# Fitting a nanobody to a peroxiredoxin surface of mixed chemistry

How can a binder cover nonpolar side chains when charged ones lie right beside them? Burying hydrocarbon is favorable, but taking water away from a charge is costly unless a polar partner replaces it. This site on a thioredoxin-dependent peroxiredoxin from an unclassified Methanocella poses that problem. All structures and binding effects here are computed, and only experiments could confirm them.

Target sequence: MYRMGSRPQVGEKAPGFILRDCLGEDIGLSEYKGKRNVILAFYRGQSDKYSMEWLSQLRDDYIAFRGMDTEVLAVGPDNIENTLNIGGRYDIPFKLLCDPGLEVVRQYGVYDDIMDNAMTSAFLIDMEGIIRYMYVGKVPQDVPSNVELIKHLRDVISE

Starting nanobody: QVQLVESGGGLVQPGGRLRLSCAASGFEFKFYLMQWYRQSPGTERELVAAISTNGGIKDYGDSVKGRFTISRDNAKTTVYLEMNSLKPEDTATYYCSAFDADEHYWGRGTQVTVSS

Co-folded model of the target and the binder:
């Protein structure tokens, strides 16, 4: 049922990608190796109020994530212009990446073919490019808490 | 139980330099973003510098960029502020702070006075 790409598991290497951000810059996952942990967040786009609430939740603790040497990459289905509007409207301080073809969503095995969109999901990727934590929501509002993300970041730091 | 103890403040002439230290104990230092704040009489406390848990990210207030350098030594549970090209406007009490999203700890401060 989710067979557009095998979902990577905790302990495995995160699939590489390059996506355009809302400023038109190419952002590759590999550029964070050796530099930052990455919270990779797949959201459902500007029309999904739960996605906008979740981006705002991530924003509210971005200082803590950044203080733990961690970048947030949020991947959504909107084009560059609409993604830029999300960033401005919700005052998003982290990278918003555009996946209008849902290619990276499929690569990560979090495509919902019934809804033709992402399963709302988060992957914590360490500085070696290894998935340390994964959360795949059952419904659009089913997102990991910031407390849970920070808990797993502390585990990464402890190693 | 938590302690943040600042040291290294004092009187210095304009253009001088100082190095502040903050020795931390009573909490797991490696999990905390460390910060320096300062406050002059009659003003609000302002952020001077911040450093991430492994030191890979450093942020500075606009008025101190290029003159101040924050660093940390997790093995010694100590954070530092190297202050160069000091100005009379840098005169303030400097506070060490530790933050981990849930907890925010403060030191008692050390006075820096830049005067001829």
């Amino acid at each position: 049922m989710y067979r557009m790409g095998s979902r990577p598991q905790v302990g495995e290497k995160a699939p590489g990608f390059i996506l355009r951000d809302c400023l038109g810059e190419d952002i590759g996952l590999s550029e964070y190796k050796g530099k930052r942990n990455v919270i990779l967040a797949f959201y459902r786009g500007q029309s999904d109020k739960y996605s906008m609430e979740w981006l705002s939740q991530l924003r509210d603790d971005y200082i803590a994530f950044r203080g733990m040497d961690t970048e947030v990459l949020a991947v959504g289905p909107d084009n560059i212009e609409n993604t830029l509007n999300i960033g401005g409207r919700y005052d998003i301080p982290f990278k918003l990446l555009c996946d209008p073809g849902l290619e990276v969503v499929r690569q990560y095995g979090v495509y919902d073919d019934i809804m033709d969109n992402a399963m709302t999901s988060a992957f914590l990727i360490d500085m070696e490019g290894i998935i340390r934590y994964m959360y795949v929501g059952k419904v659009p509002q089913d997102v990991p808490s910031n407390v849970e993300l920070i808990k797993h970041l502390r585990d990464v730091i402890s190693e | 139980q938590v302690q943040l103890v600042e040291s290294g403040g004092g009187l210095v002439q304009p253009g001088g330099r100082l190095r502040l230290s903050c020795a931390a104990s009573g909490f797991e230092f490696k999990f905390y973003l460390m910060q320096w704040y300062r406050q002059s009489p009659g003003t609000e406390r302002e952020l001077v510098a911040a450093i991430s848990t492994n030191g890979g990210i450093k942020d500075y207030g606009d008025s101190v960029k290029g003159r101040f350098t924050i660093s940390r030594d997790n093995a010694k549970t100590t954070v530092y502020l190297e202050m160069n090209s000091l100005k009379p406007e840098d005169t303030a009490t400097y506070y060490c702070s530790a933050f981990d999203a849930d907890e925010h700890y403060w030191g008692r401060g050390t006075q820096v006075t830049v005067s001829s």

Residues are numbered sequentially along each chain, without an antibody numbering scheme. The target's helices present A64, G67, M68 and I157 alongside the charged R66 and R154, and its loops add K35, R36, D69 and M127.

The binder meets them with F31 and L33 in CDR1, a stretch of CDR2 from S52 to D59, and F99 and D100 in CDR3. Every substitution is in the binder, and each variant is compared with the reference, the best design up to that point.

## 1. T53->V and G56->F

Would the T53->V, G56->F variant be preferred over the starting design for engaging the target?

Yes, it is predicted to bind better and becomes the reference. V53 keeps threonine's backbone hydrogen bond to target G67 and its contact with M68, while trading a hydrogen bond to target D69 for packing against I157. Where glycine only grazed the surface, F56 lies against target K35, D69 and M127, and its backbone bonds to D69.

Added nonpolar burial probably outweighs the loss of some hydrogen bonding at binder N54 and D100, though neither substitution can take sole credit.

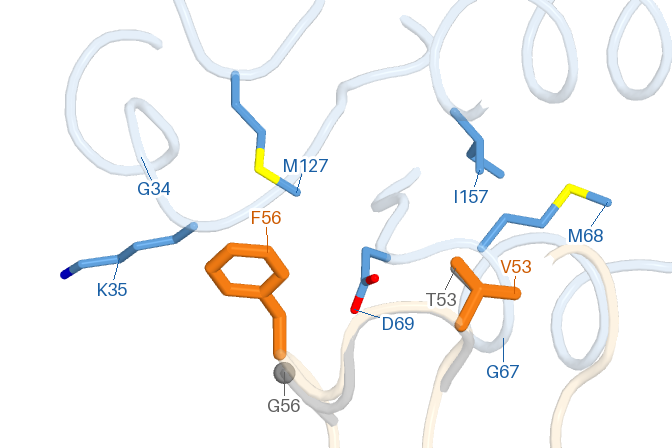
T53->V and G56->F near target K35, M68, D69, M127 and I157, with old side chains gray, new ones orange and target residues blue. Only one of the repeated predictions is pictured each time, with dashes for its possible hydrogen bonds; the text goes by what most predictions agree on, which may be fewer bonds.

## 2. F31->D and A101->W

Is binding enhanced by F31->D with A101->W?

No, predicted binding is greatly diminished, and no reliable pose emerges. In the reference, F31 rests on target R154 and I157, while A101 in CDR3 skims target D61, A64 and I150. Aspartate removes a broad packing surface and tryptophan may crowd the interface, so either could be responsible.

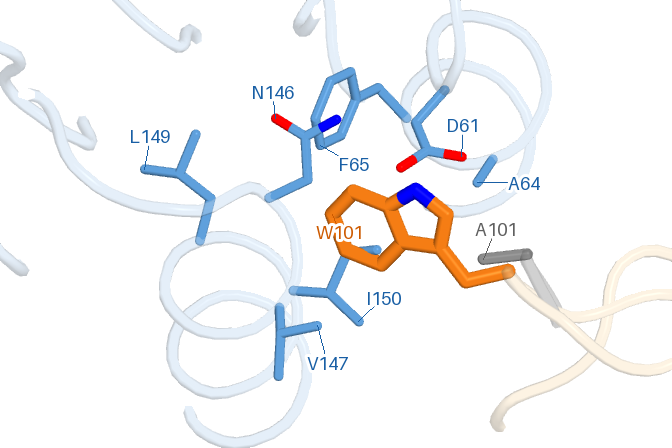
A101->W, overlaid on the reference pose, near target D61, A64, F65 and I150.

## 3. S52->G, N54->Y and I57->T

Up, down, or flat: binding after S52->G, N54->Y and I57->T?

Down, by prediction. Glycine gives up serine's packing on target G67 and hydrogen bond to D69. Y54 gains contact with target D69, M127 and I157, and T57 exchanges some of isoleucine's packing for hydrogen bonds to target R36, R66 and D69.

These gains do not explain the decline. Possibly the new bonds only replace bonds to water, while glycine loosens the loop.

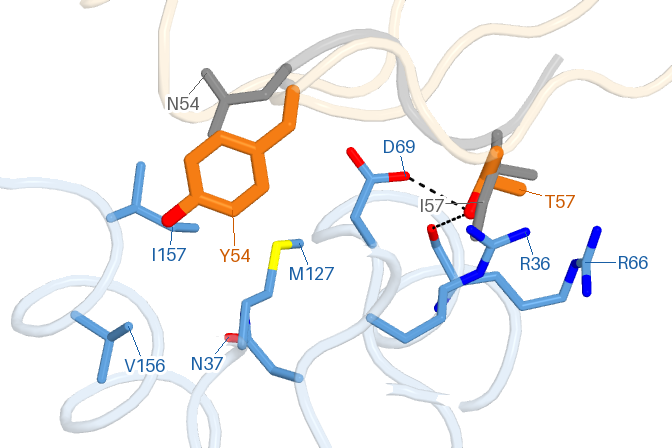
I57->T and N54->Y beside target R36, R66, D69, M127 and I157.

## 4. L33->F, F56->Y and D59->N

Would a variant carrying L33->F, F56->Y and D59->N be preferred over the reference?

No, the reference is expected to bind far better, and the variant cannot be placed with confidence. It enlarges the side chain touching target G67, adds a hydroxyl to the ring against target M127, and removes the charge behind the salt bridge to target R66. Their separate costs are unknown.

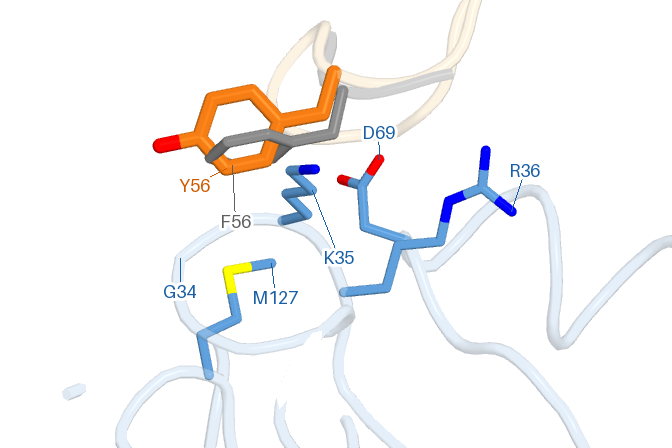
F56->Y beside target K35, D69 and M127.

## 5. D100->N

Does D100->N enhance binding to the target?

No, computed binding is essentially unaltered, so the reference stays. D100 in CDR3 forms a salt bridge with target R154, whereas the neutral asparagine only brushes it. The bridge seems to be worth little, perhaps because water solvates those charges about as well as they satisfy each other.

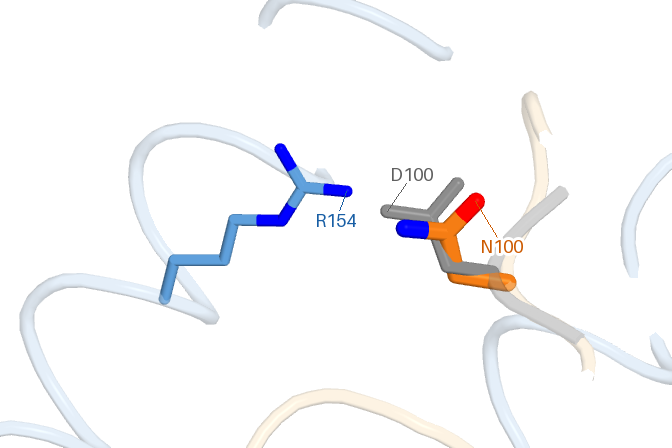
D100->N next to target R154.

## 6. F31->D

Does binding go up, go down or stay flat after F31->D alone?

Sharply down in the prediction, with no dependable pose. Aspartate could in principle pair with target R154, but it cannot reproduce the ring's packing across that arginine and target I157. This part of the site appears to need a broad nonpolar face. The substitution is enough to account for variant 2, leaving the effect of A101->W unknown.

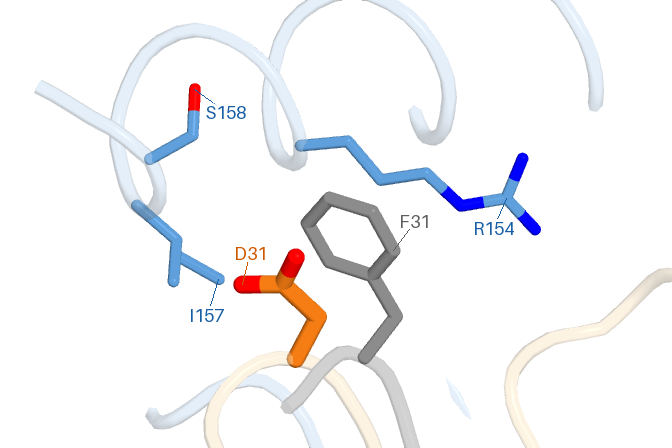
F31->D near target R154, I157 and S158.

## 7. L33->R, S52->N and I57->L

Would L33->R, S52->N and I57->L make a better partner for the target?

No, the reference is predicted to bind far better, and the variant's placement is uncertain. Binder L33 and S52 both sit against target G67, where the lack of a side chain allows a close approach and larger replacements may not fit. Leucine also shifts the branch point of I57, which rests on target R36, R66 and D69.

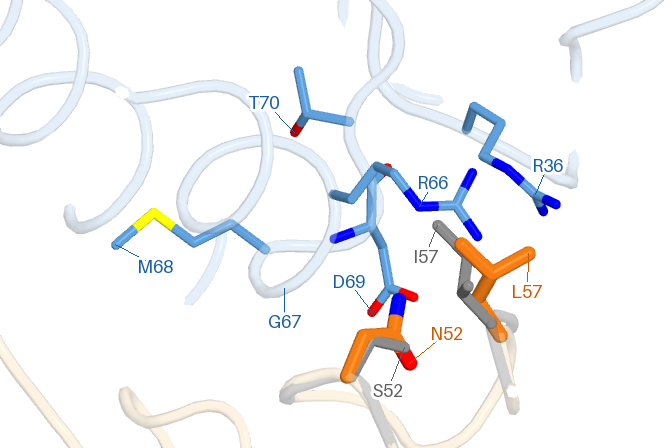
I57->L and S52->N, overlaid on the reference pose, near target R36, R66, G67 and D69.

## 8. N54->L

Is binding enhanced by the N54->L variant?

No, it is essentially unaltered in the model, and leucine is not kept. The backbone hydrogen bond from this CDR2 position to target D69 survives, and leucine adds packing against the same aspartate. Hydrocarbon laid against a charged residue plausibly earns little.

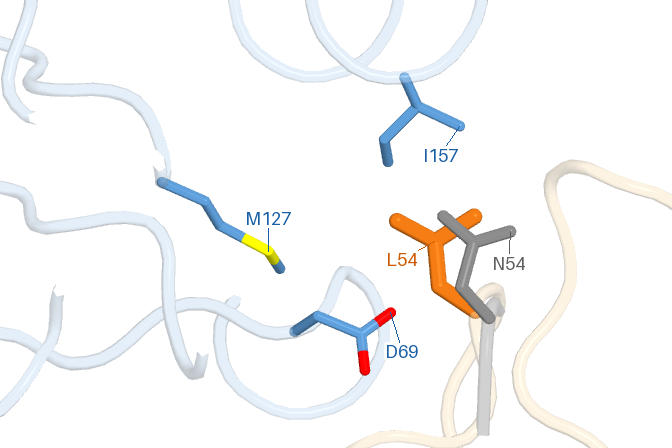
N54->L near target D69, M127 and I157.

## 9. N54->K

Up, down, or flat: binding after N54->K?

Up, as computed, and K54 joins the reference. Lysine retains the backbone hydrogen bond to target D69 and also reaches target I157. Its long methylene chain can cover a nonpolar surface while its charged tip stays in polar surroundings, which may explain why it helps where leucine does not.

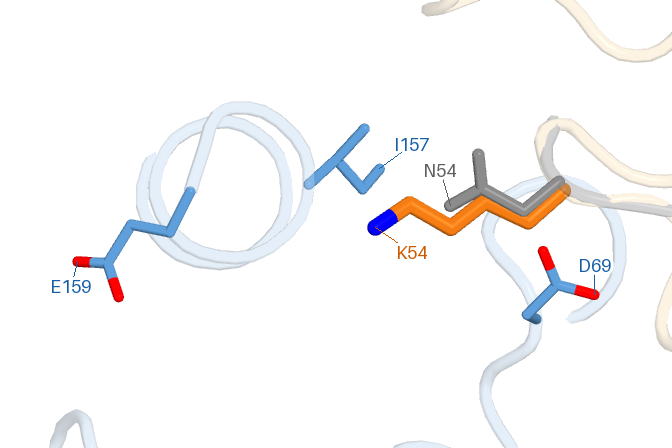
N54->K near target D69, I157 and E159.

## 10. F31->Y, F99->W and A101->L

Would the F31->Y, F99->W, A101->L variant be preferred for engaging the target?

No, the reference is modelled as binding far better. Y31 touches target S158 in place of R154 and I157, and W99 loses phenylalanine's hold on target I63 and A64. L101 gains packing against target A64, M68 and I150, but binder I57 loses a backbone hydrogen bond to target D69. Losing the original aromatic contacts is a likely cause, though no substitution is isolated.

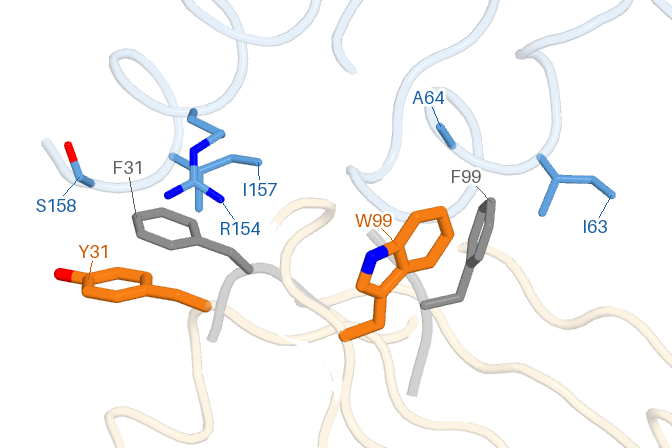
F31->Y and F99->W with target I63, A64, R154, I157 and S158.

## 11. K30->I, L33->E and D100->N

Do K30->I, L33->E and D100->N together enhance binding?

Yes, predicted binding is enhanced, and all three are carried forward. Position 30 remains at the fringe near target I157, E33 rests on target G67 as leucine did, and N100 gives up the salt bridge to target R154. Binder I57 also stops packing against target D69.

The contacts do not explain the gain. D100->N made little difference alone, which hints at the CDR1 substitutions without proving a role for either.

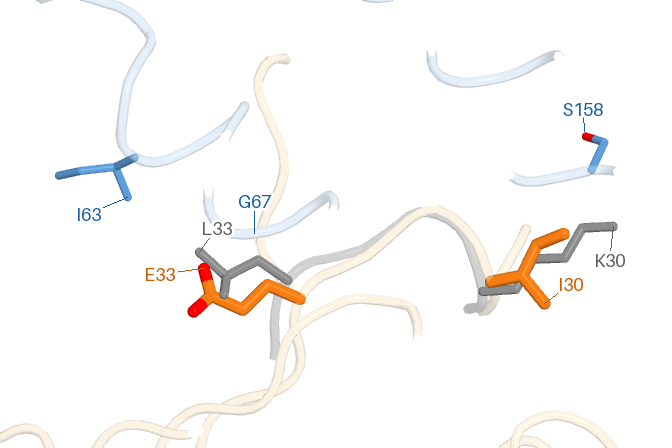
L33->E and K30->I near target I63, G67 and S158.

## 12. V53->T, K54->N and F56->G

Is binding up, down or flat after V53->T, K54->N and F56->G?

Far down, by prediction, with no trustworthy pose. Restoring the starting CDR2 removes the ring against target K35, D69 and M127, along with the valine and lysine that meet target I157. In the reference, K54 also hydrogen-bonds to that isoleucine's backbone. The substitutions from variant 11 apparently cannot sustain the interface without this group.

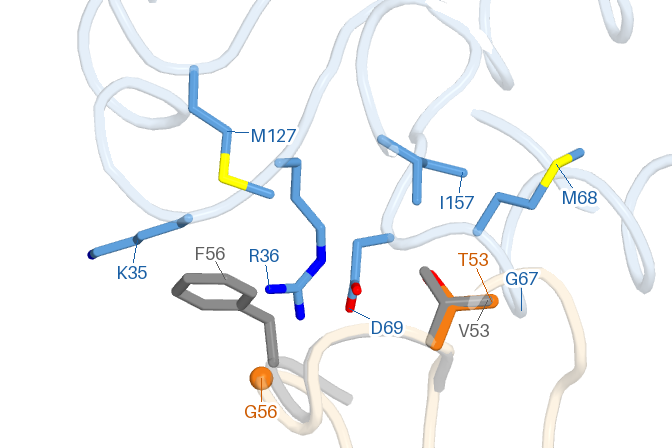
F56->G and V53->T, overlaid on the reference pose, near target K35, M68, M127 and I157.

## 13. F31->W and F56->Q

Would F31->W with F56->Q be preferred over the reference?

No, the reference is expected to bind far better, and the variant has no well-defined bound position. Tryptophan may be too large to sit as F31 does on target R154 and I157. Glutamine offers target K35 and M127 a flexible polar chain in place of a flat ring. Either could do the damage.

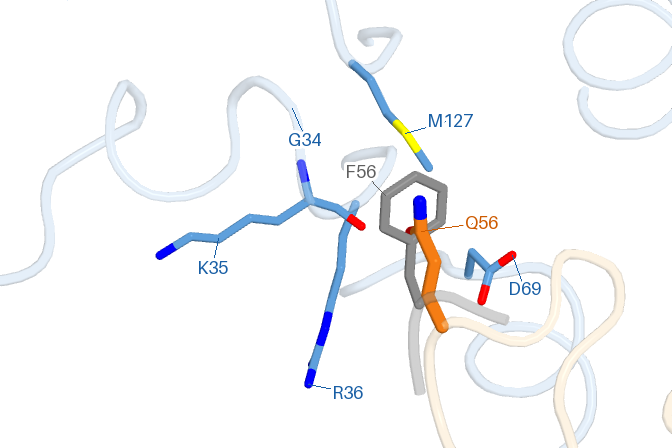
F56->Q beside target K35, D69 and M127.

## 14. V53->Y, I57->Q and A101->I

Is binding enhanced by V53->Y, I57->Q and A101->I?

No, computed binding is severely diminished, and the pose is unresolved. Tyrosine may overfill valine's place against target M68 and I157, while glutamine replaces the branched hydrocarbon lying along target R36 and R66. Isoleucine adds bulk near target A64 and I150, with an effect that cannot be separated from the others.

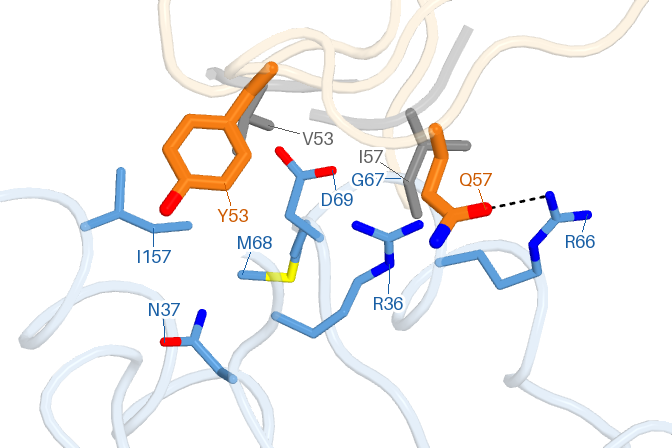
V53->Y and I57->Q among target R36, R66, M68 and I157.

## 15. V53->H and F56->I

Up, down, or flat: binding after V53->H and F56->I?

Steeply down in the model, which finds no convincing pose. Histidine brings a larger, polar ring to the nonpolar target pair M68 and I157. Isoleucine keeps position 56 hydrophobic but may not span target K35, D69 and M127 as phenylalanine does.

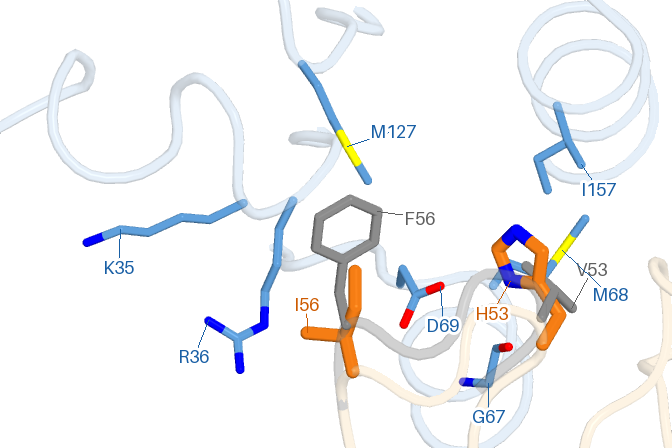
V53->H and F56->I among target K35, M68, D69, M127 and I157.

## 16. G55->Y and D59->E

Would the G55->Y, D59->E variant engage the target better than the reference?

No, it is predicted to bind far worse and cannot be reliably positioned. G55 makes only glancing contact with target D69, but may permit a CDR2 turn that tyrosine strains. Glutamate preserves the charge of D59, yet its extra length could disturb the salt bridge to target R66.

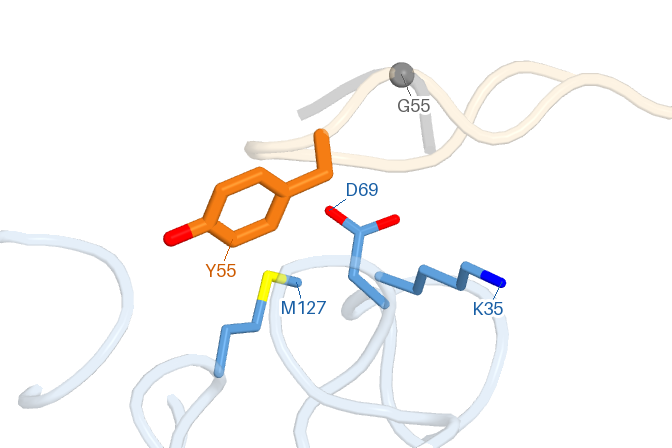
G55->Y near target K35, D69 and M127.

## 17. V53->K

Does V53->K enhance binding to the target?

No, expected binding is greatly diminished, with no credible pose. Valine nestles against target M68 and I157 while its backbone bonds to target G67. Lysine would probably have to bury its charge there or push the backbones apart, even though it suits the neighboring position 54.

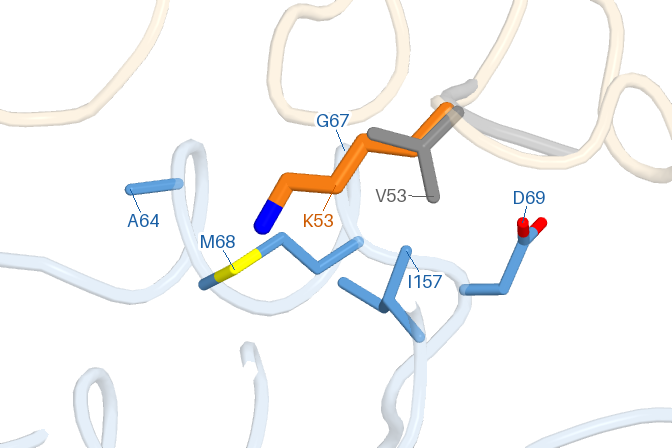
V53->K, overlaid on the reference pose, near target G67, M68 and I157.

## 18. G55->L

Does binding go up, go down or stay flat after G55->L?

Far down, as predicted, and the bound arrangement is uncertain. Glycine hardly meets target D69, so lost contacts are no explanation. More likely the loop needs glycine's backbone freedom or has no room for a bulky side chain, either of which also fits variant 16.

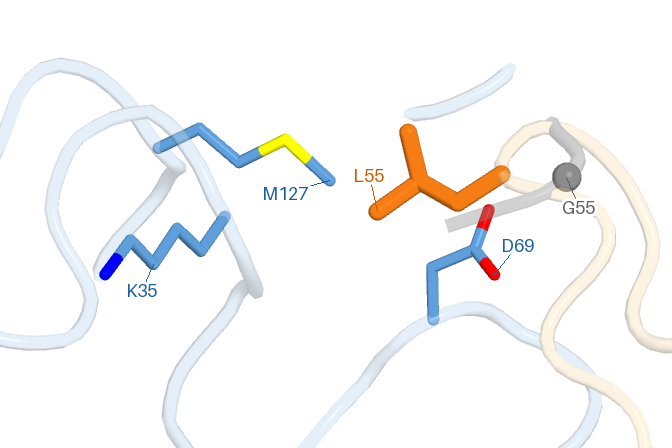
G55->L near target K35, D69 and M127.

## Which design comes out best?

Variant 11 does, with predicted binding far better than the start and a confidently modelled interface. It carries K30->I, L33->E, T53->V, N54->K, G56->F and D100->N.

Final sequence: QVQLVESGGGLVQPGGRLRLSCAASGFEFIFYEMQWYRQSPGTERELVAAISVKGFIKDYGDSVKGRFTISRDNAKTTVYLEMNSLKPEDTATYYCSAFNADEHYWGRGTQVTVSS

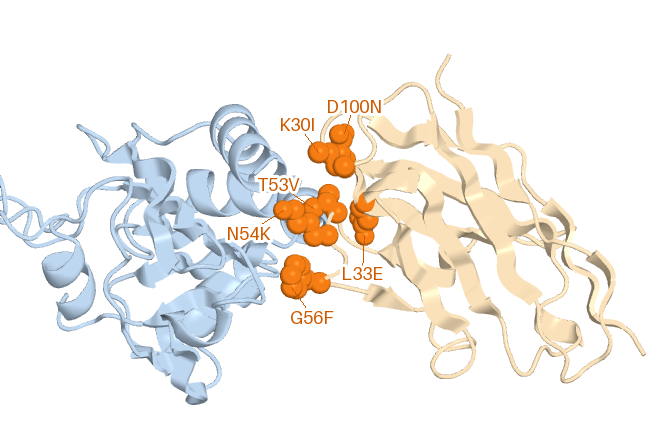
The whole final complex, with the target pale blue, the binder pale orange and side chains that differ from the start as orange spheres.

## What does this target want from a binder?

The predictions favor a CDR2 whose backbone hydrogen-bonds to target G67 and D69, surrounded by well-fitted nonpolar packing. That means a compact hydrophobic residue at binder position 53 against target M68 and I157, lysine at 54 reaching target I157, glycine at 55, and phenylalanine at 56 across target K35 and M127. In CDR1, they favor phenylalanine at 31 over target R154 and I157.

Binder S52, I57, D59 and F99 are sensible to retain, although they change only alongside other positions. Binder position 33 accepts leucine or glutamate, and the salt bridge from position 100 appears dispensable.

The clearest things to avoid are aspartate at binder position 31, lysine at 53 and bulk at 55. Combined substitutions also caution against larger rings at 31 and rings at 53. Extra contacts alone do not ensure better predicted binding, since each side chain must also suit the space and polarity of the patch it covers.